Shaping a nanobody to an ACT domain-containing protein

The surface this nanobody covers is a mostly hydrophobic helical face and the neighboring strand, bordered by loops and a few charged side chains. It belongs to an ACT domain-containing protein from Caloramator. All structures and binding outcomes here are computed, and none is measured.

Target sequence: MSKTLNVSLIPSIDPFIRIVSVLRKKGFDIESVDFKEIDSQKGSLKIKINENMNLGLYEAMLQVKKVVGVYEIKISEEEC

Starting nanobody: EVQLVESGGGLVQAGGSLRLSCVASGITISDDLMAWYRQPPGNERDWVATIYKTATLYADSVKGRFTVSRDNAKNTLYLQMNSLEPEDTATYYCWDFDNDIWGQGTLVTVSS

Backbone model:
């Protein structure tokens, strides 16, 4: 069982590193990362995490949503 | 004991290419968040490119011209720089976010 964070963000290092930092500081196991630039103002970041502990994922999402350059964040489940 | 060492800089004509290397010792960088920064003469350090696992991100000024990659067998981060312009003149630094260490830099000078 794993979860995927789907983030819409500006394609730059600042929001990217802040997202990774939040997840890693909270102890999430990041399995894979896929980034696709849509245009100069928007990118699509997909971060697959292993859910093997009761971690504060919802609180982490709230922190990520406040990051300058993040437009939206959503979670999906049942990744292969 | 832990260090990053950049190399591959030098003088190159506009339109030319260079490949920078960043060799890590004392650590394994295979899945680390790594980045290239550059500091033009008299200016602050600017972000150039980032790699984390397989994802890569680039500053607008270098998109389509620069490619960041890494070779896990050699524990080395690369920056392939094509179609170089005089504005690319800078000291280039590699950075490992996971370990919070910087290299000492390699100078790239692009002449017109």
């Amino acid at each position: 069982m794993s979860k995927t964070l789907n983030v819409s963000l500006i394609p730059s290092i600042d929001p990217f590193i802040r997202i990774v930092s939040v997840l890693r500081k909270k102890g999430f196991d990041i399995e894979s990362v896929d980034f696709k630039e849509i245009d100069s103002q928007k990118g699509s970041l997909k971060i697959k995490i292993n859910e093997n502990m009761n971690l504060g994922l919802y609180e982490a999402m709230l922190q990520v949503k406040k990051v300058v350059g993040v437009y939206e964040i959503k979670i999906s489940e049942e990744e292969c | 004991e832990v260090q990053l060492v950049e190399s591959g800089g030098g003088l190159v004509q506009a339109g030319g290419s260079l490949r920078l290397s960043c060799v890590a010792s004392g650590i394994t960088i295979s899945d680390d968040l790594m980045a290239w920064y550059r500091q033009p003469p008299g200016n602050e350090r600017d972000w150039v490119a980032t790699i984390y696992k397989t994802a890569t991100l680039y500053a607008d000024s270098v998109k389509g011209r620069f490619t960041v990659s890494r070779d896990n067998a050699k524990n080395t981060l690369y920056l392939q720089m094509n179609s170089l312009e005089p504005e690319d003149t800078a000291t280039y630094y590699c950075w490992d976010f996971d370990n919070d260490i910087w290299g000492q830099g390699t100078l790239v000078t692009v002449s017109s």

Numbering is sequential along each chain and follows no antibody scheme. On the target, I13, F16, I17, V20, S21 and R24 are helical, E31, S32, V33, F35 and E37 lie in strand, and P11, S12 and I30 are in loops. The nanobody's CDR2 spans helix and strand, CDR1 and CDR3 meet the helix, and framework residues complete the interface. Each candidate makes one replacement in the incumbent, the best design so far, which at first is the starting nanobody.

We begin with T54L in CDR2, where the threonine hydrogen-bonds to the backbone of target V33. The T54L variant is predicted to bind the target far worse. The model cannot place it with confidence, so there are no new contacts to inspect. Leucine is larger and has no hydroxyl, and it may disturb the polar pairing with the strand.

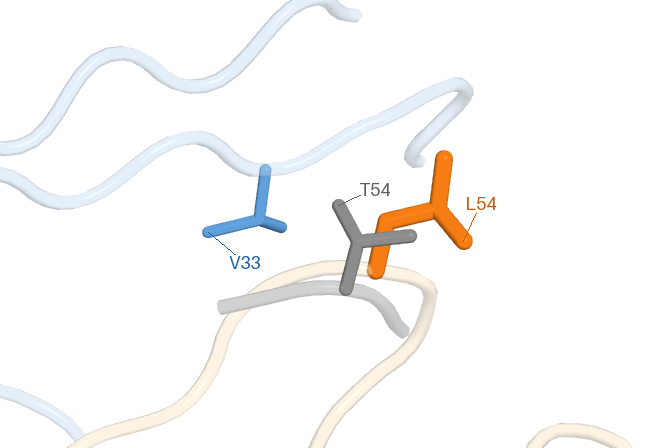
T54L beside target V33, with the old side chain gray, the new one orange and target residues blue. The close-ups each come from a single predicted structure, whose polar contacts are dashed; the discussion ignores those that don't recur across predictions.

F97V changes a CDR3 phenylalanine that rests on target I17 and S21. With the incumbent as the baseline, F97V sharply lowers predicted affinity. No reliable binding arrangement emerges. Valine is still hydrophobic, but it probably lacks the reach and breadth to cover the helix as the ring does.

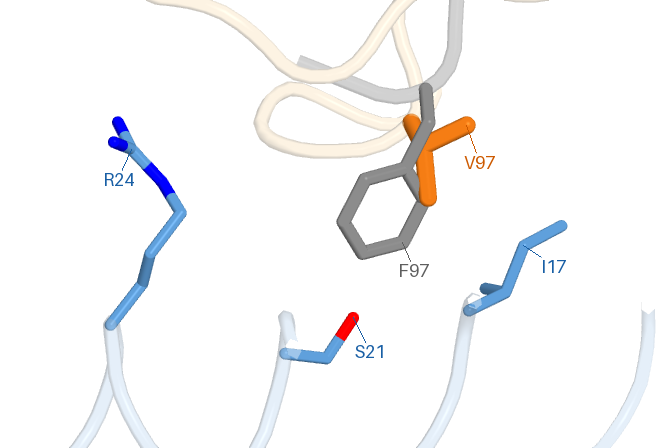
F97V with target I17, S21 and R24.

A55P replaces a CDR2 alanine that touches target V33. The modelled complex with the A55P variant is much less tight than the incumbent's, and its geometry is uncertain. Proline restricts the backbone and removes an amide hydrogen, either of which could distort the loop where it meets the strand.

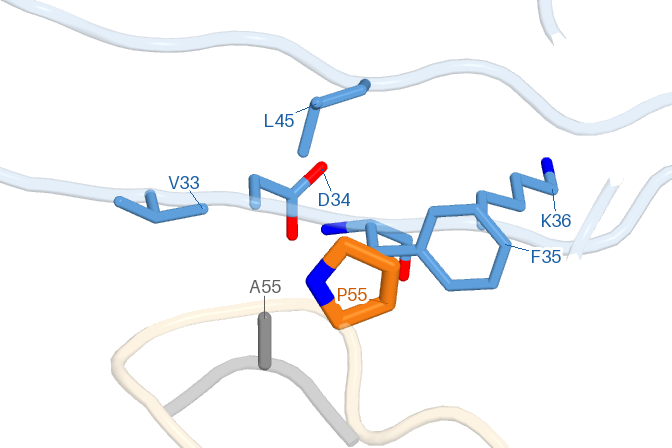
A55P laid onto the incumbent's pose, near target V33, D34 and F35.

Next comes Y52M. This CDR2 tyrosine sits between helix and strand, against target F16, V20, I30 and V33. The variant is expected to bind far worse, and it finds no dependable position on the target. A flexible methionine presumably cannot fill the space that a flat, rigid ring occupies.

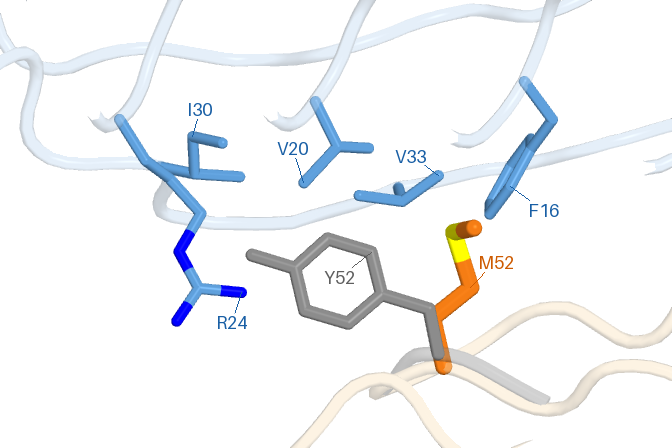
Y52M laid onto the incumbent's pose, among target F16, V20, I30 and V33.

Y52W puts tryptophan in place of the same tyrosine, amid the same hydrophobic target residues. Relative to the incumbent, computed affinity falls steeply. The placement is again unresolved. Tryptophan keeps an aromatic surface, so the likely difficulty is the size or shape of its fused rings, or the missing hydroxyl.

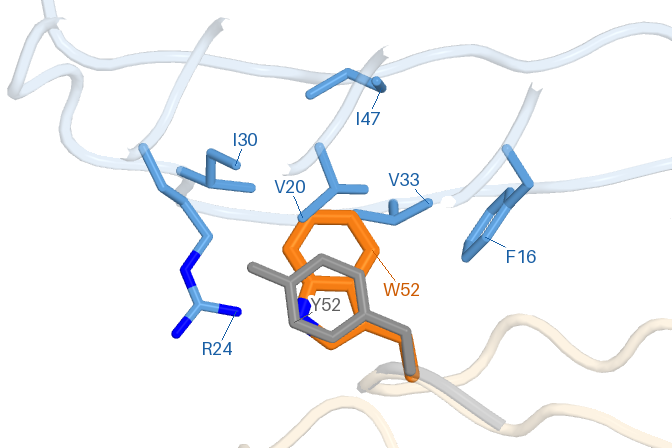
Y52W laid onto the incumbent's pose, among target F16, V20, I30, V33 and I47.

Y52V exchanges that ring, which bridges target F16 and V33, for a short branched side chain. The complex is predicted to hold much less tightly, with no trustworthy structure. Valine would probably leave a cavity. Taken together, the results at this position suggest that hydrophobicity alone is not enough.

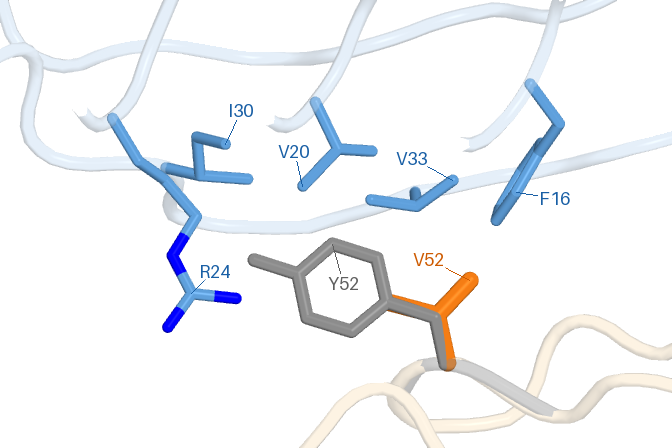
Y52V laid onto the incumbent's pose, near target F16, V20, I30 and V33.

L57S alters a CDR2 leucine lying against target S12, F16 and F35. The L57S variant binds far worse in the prediction, and the model does not settle on a complex. A small polar serine would give up the nonpolar contact with the phenylalanines, which plausibly accounts for the loss.

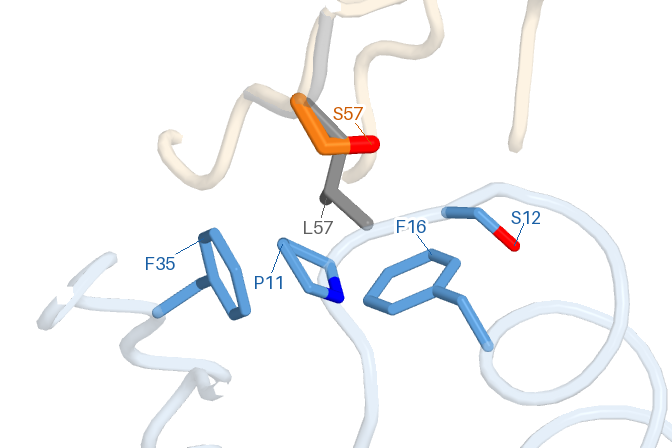
L57S laid onto the incumbent's pose, beside target P11, S12, F16 and F35.

L33S takes us to CDR1, where leucine covers target F16, I17 and V20. Against the incumbent, L33S greatly reduces expected affinity. Its contacts cannot be reliably assigned. This patch of helix offers a hydroxyl little to bond with, and serine is probably too small to shield it from water.

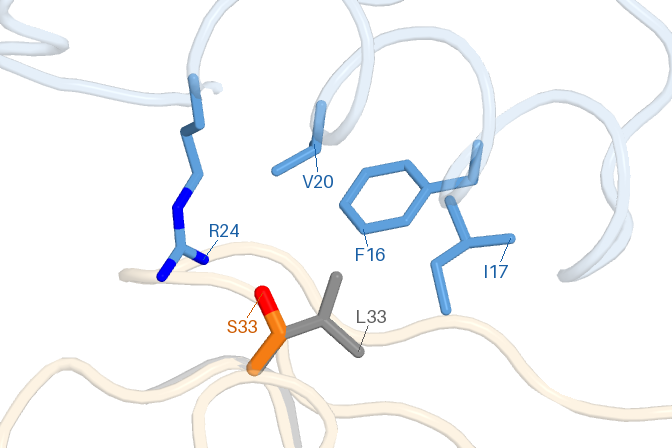
L33S laid onto the incumbent's pose, facing target F16, I17, V20 and R24.

A55L enlarges the CDR2 alanine next to target V33. The computed complex is far weaker than the incumbent's, and no convincing arrangement appears. A larger hydrophobic side chain can add contact only where there is room, and beside this strand there may be little.

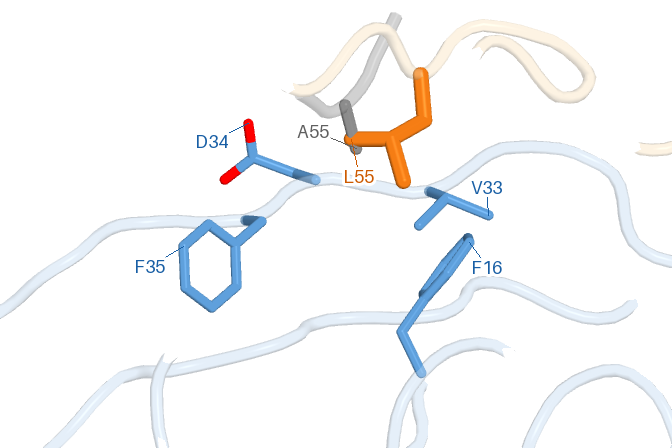
A55L with target F16, V33, D34 and F35.

L57F puts an aromatic ring in place of the leucine that meets target S12, F16 and F35. The variant is predicted to bind much worse, with its position on the target left in doubt. Since both serine and phenylalanine fare badly, the site seems to call for a nonpolar side chain of about leucine's size.

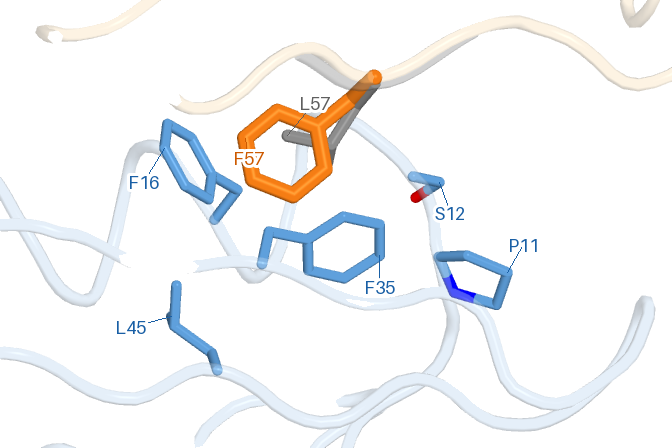
L57F laid onto the incumbent's pose, near target P11, S12, F16 and F35.

K53P replaces a CDR2 lysine that lies along target I30, E31 and S32 and hydrogen-bonds to the I30 backbone. From the incumbent's baseline, modelled affinity drops heavily, and there is no credible bound structure. Proline can donate no hydrogen bond, lacks lysine's reach and may bend the loop. We cannot separate these effects.

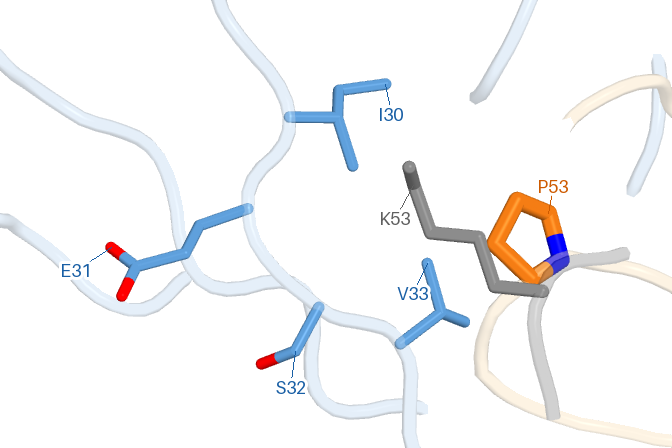
K53P laid onto the incumbent's pose, along target I30, E31, S32 and V33.

L33I swaps the CDR1 leucine over target F16, I17 and V20 for its isomer. The complex with the L33I variant is predicted to be tighter than the incumbent's. Isoleucine keeps I17 and V20 but no longer touches F16, so the contacts do not explain the gain. Branching closer to the backbone may improve the fit or steady the local structure. L33I is carried forward in the new incumbent.

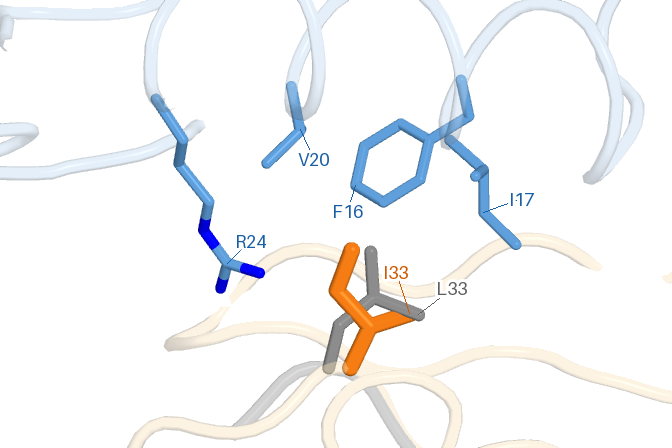
L33I with target F16, I17, V20 and R24.

Y52W now returns on the L33I background. Here the tyrosine contacts target F16, V20, I30 and V33 and also hydrogen-bonds to R24. The variant is expected to bind far worse. Tryptophan keeps the hydrophobic neighbors and touches R24, but the hydrogen bond is gone. The backbone of nanobody D31 gains a bond to R24, while nanobody K53 loses contact with target S32. The larger ring may be nudging the loop out of place, and a similar set of contacts need not mean a similar fit.

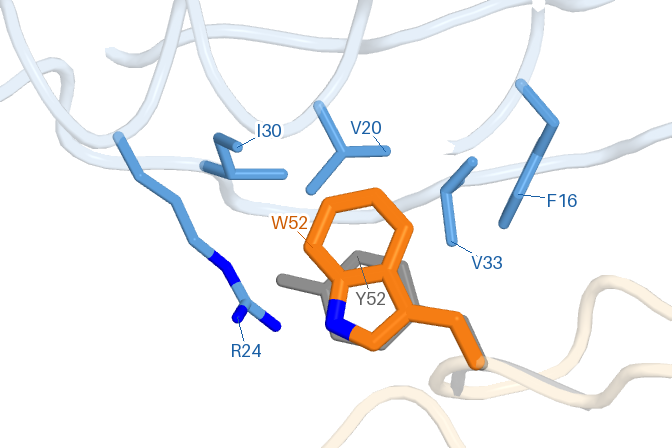
Y52W with target F16, V20, R24, I30 and V33.

T50V changes a CDR2 threonine pressed against target I13 and F16. With the incumbent as the baseline, T50V raises predicted affinity. Valine keeps those partners. Nanobody I33 now reaches target R24 and nanobody L57 reaches target P11, although Y52 loses its hydrogen bond to R24. Valine has nearly threonine's shape, with a methyl for the hydroxyl, so it probably spares the cost of burying a polar group against nonpolar neighbors. The incumbent becomes L33I/T50V.

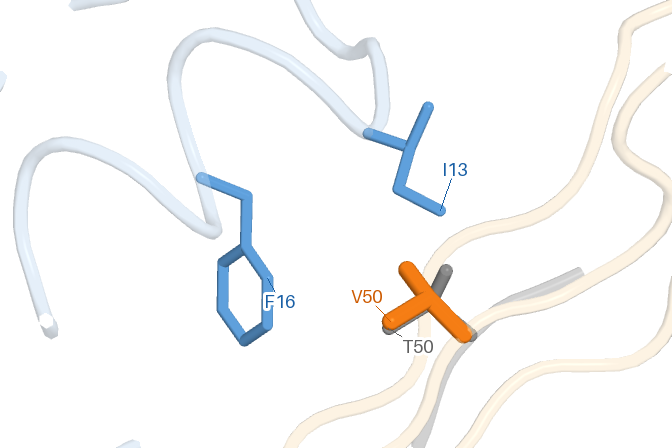
T50V against target I13 and F16.

A55L is tried on this incumbent, whose alanine touches target F16 as well as V33. The modelled complex binds much less tightly. The nanobody shifts, and leucine lands on target I30 and S32. Nanobody Y52 and the D31 backbone pick up target R24, but Y37 loses target I13, W47 loses S12 and Y52 loses F16. The extra bulk apparently levers the nanobody off its hydrophobic seat, so a local change has distant costs.

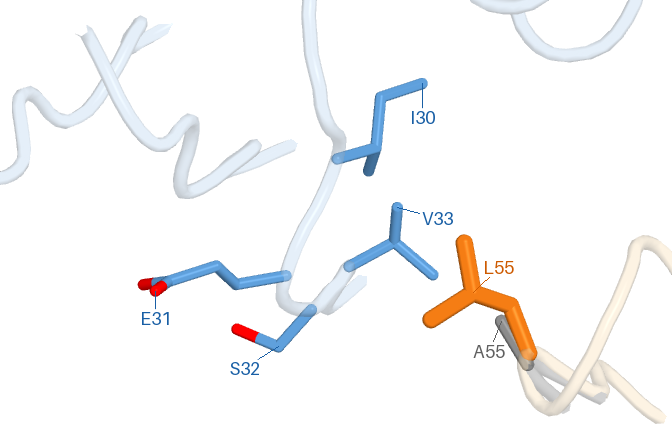
A55L near target I30, E31, S32 and V33, with the earlier nanobody laid onto the new pose.

L57I replaces the CDR2 leucine, which now contacts target P11, S12, F16 and F35. The L57I variant is predicted to bind about equally well. Isoleucine meets the same residues, which suggests that volume and hydrophobicity matter more here than the position of the branch. The incumbent keeps its leucine.

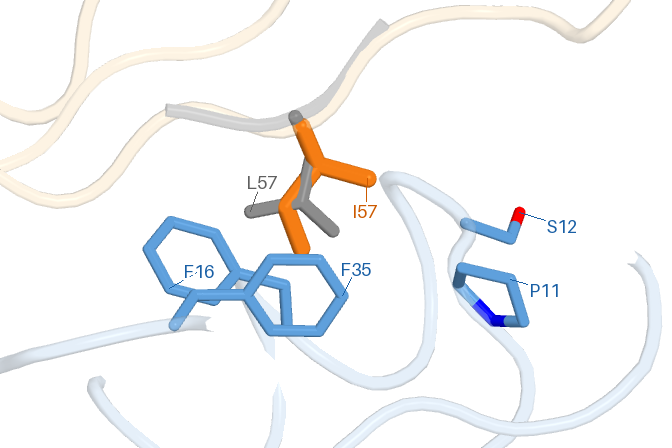
L57I with target P11, S12, F16 and F35.

A55Y substitutes tyrosine for the alanine tucked against target F16 and V33. Compared with the incumbent, it lowers computed affinity by a wide margin, and the binding mode is unclear. Like proline and leucine, tyrosine takes more room than alanine, so crowding is an explanation that could cover them all.

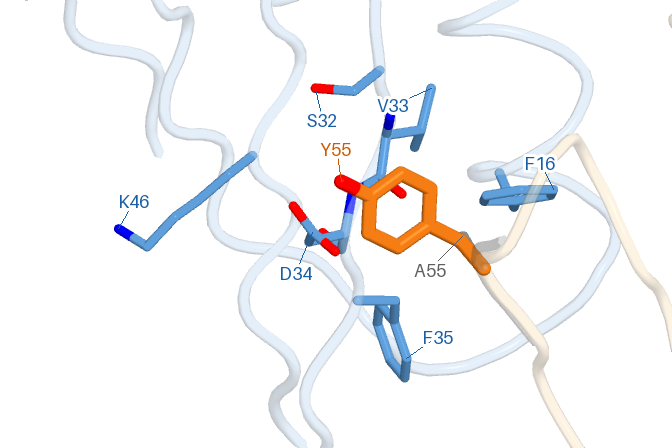
A55Y laid onto the incumbent's pose, near target F16, S32, V33 and F35.

Y52Q puts glutamine in place of the tyrosine enclosed by target F16, V20, I30 and V33. The complex is expected to be far looser than the incumbent's, and it cannot be modelled with confidence. Glutamine can form hydrogen bonds, but it brings a polar amide into a nonpolar site and probably leaves the ring's space partly empty.

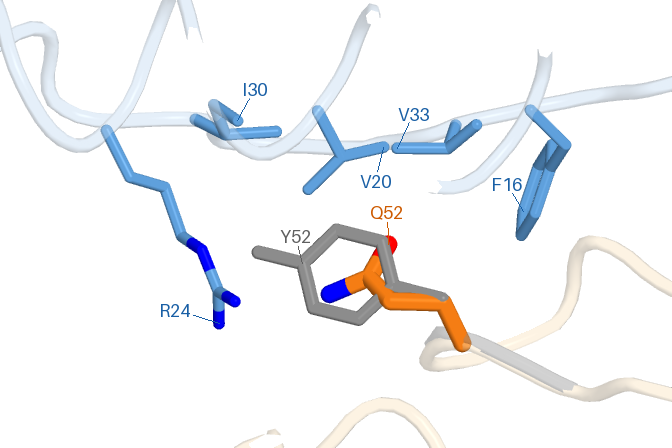
Y52Q laid onto the incumbent's pose, among target F16, V20, I30 and V33.

Y58V changes a CDR2 tyrosine that only grazes target P11. The variant binds about as well as the incumbent in the prediction. Valine makes no lasting contact with the target, so this position probably contributes little to the interface. The replacement is not retained.

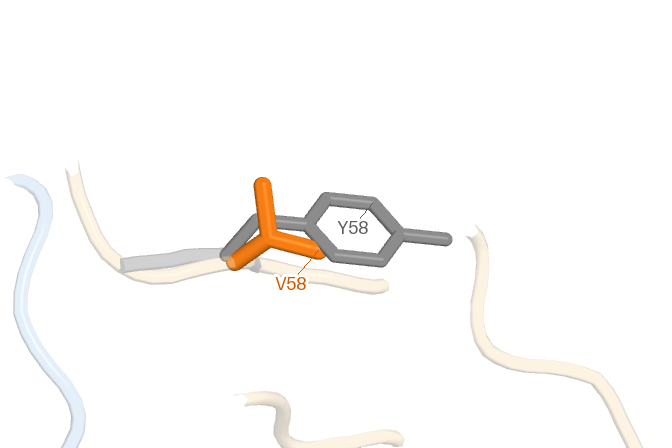
Y58V, with no target residue close enough to be drawn.

The best design overall is L33I/T50V. It is predicted to bind far better than the starting nanobody, and its interface is modelled with confidence.

Final nanobody: EVQLVESGGGLVQAGGSLRLSCVASGITISDDIMAWYRQPPGNERDWVAVIYKTATLYADSVKGRFTVSRDNAKNTLYLQMNSLEPEDTATYYCWDFDNDIWGQGTLVTVSS

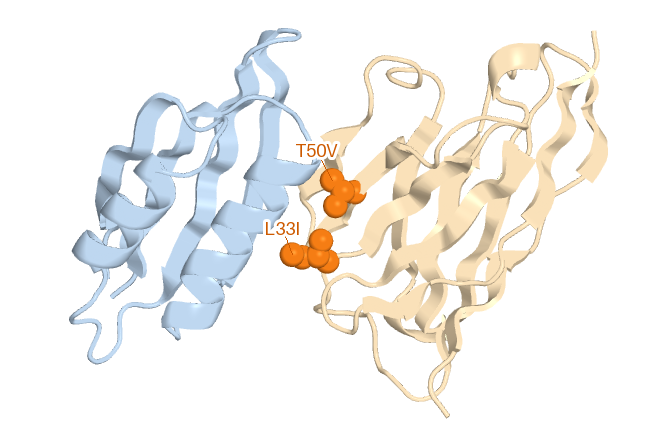
The whole final complex, with the target pale blue, the nanobody pale orange and the L33I/T50V side chains as orange spheres.

What the predictions favor against this target is closely fitted nonpolar cover for the helix and its junction with the strand. On the nanobody, that means isoleucine at 33 over target I17 and V20, valine at 50 against I13 and F16, and leucine or isoleucine at 57 beside F16 and F35. Tyrosine at 52 outperforms every alternative tried, probably through the shape of its ring, since the final design does without its hydrogen bond to R24. At 97, phenylalanine is preferred to valine over target I17.

Along the strand, the predictions favor keeping nanobody K53 and T54, which bond to the backbone of target I30 and V33, with a small alanine at 55. Nanobody Y37, W47 and W95 add nonpolar contact, K63 and D98 form salt bridges with target E37 and R24, and D60 sits near the like charge of E37, but none of these is tested by replacement. Position 58 tolerates valine. The changes to avoid are serine at 33 or 57, proline at 53 or 55, leucine at 54, added bulk at 55 or 57, and a smaller or larger substitute for the tyrosine at 52.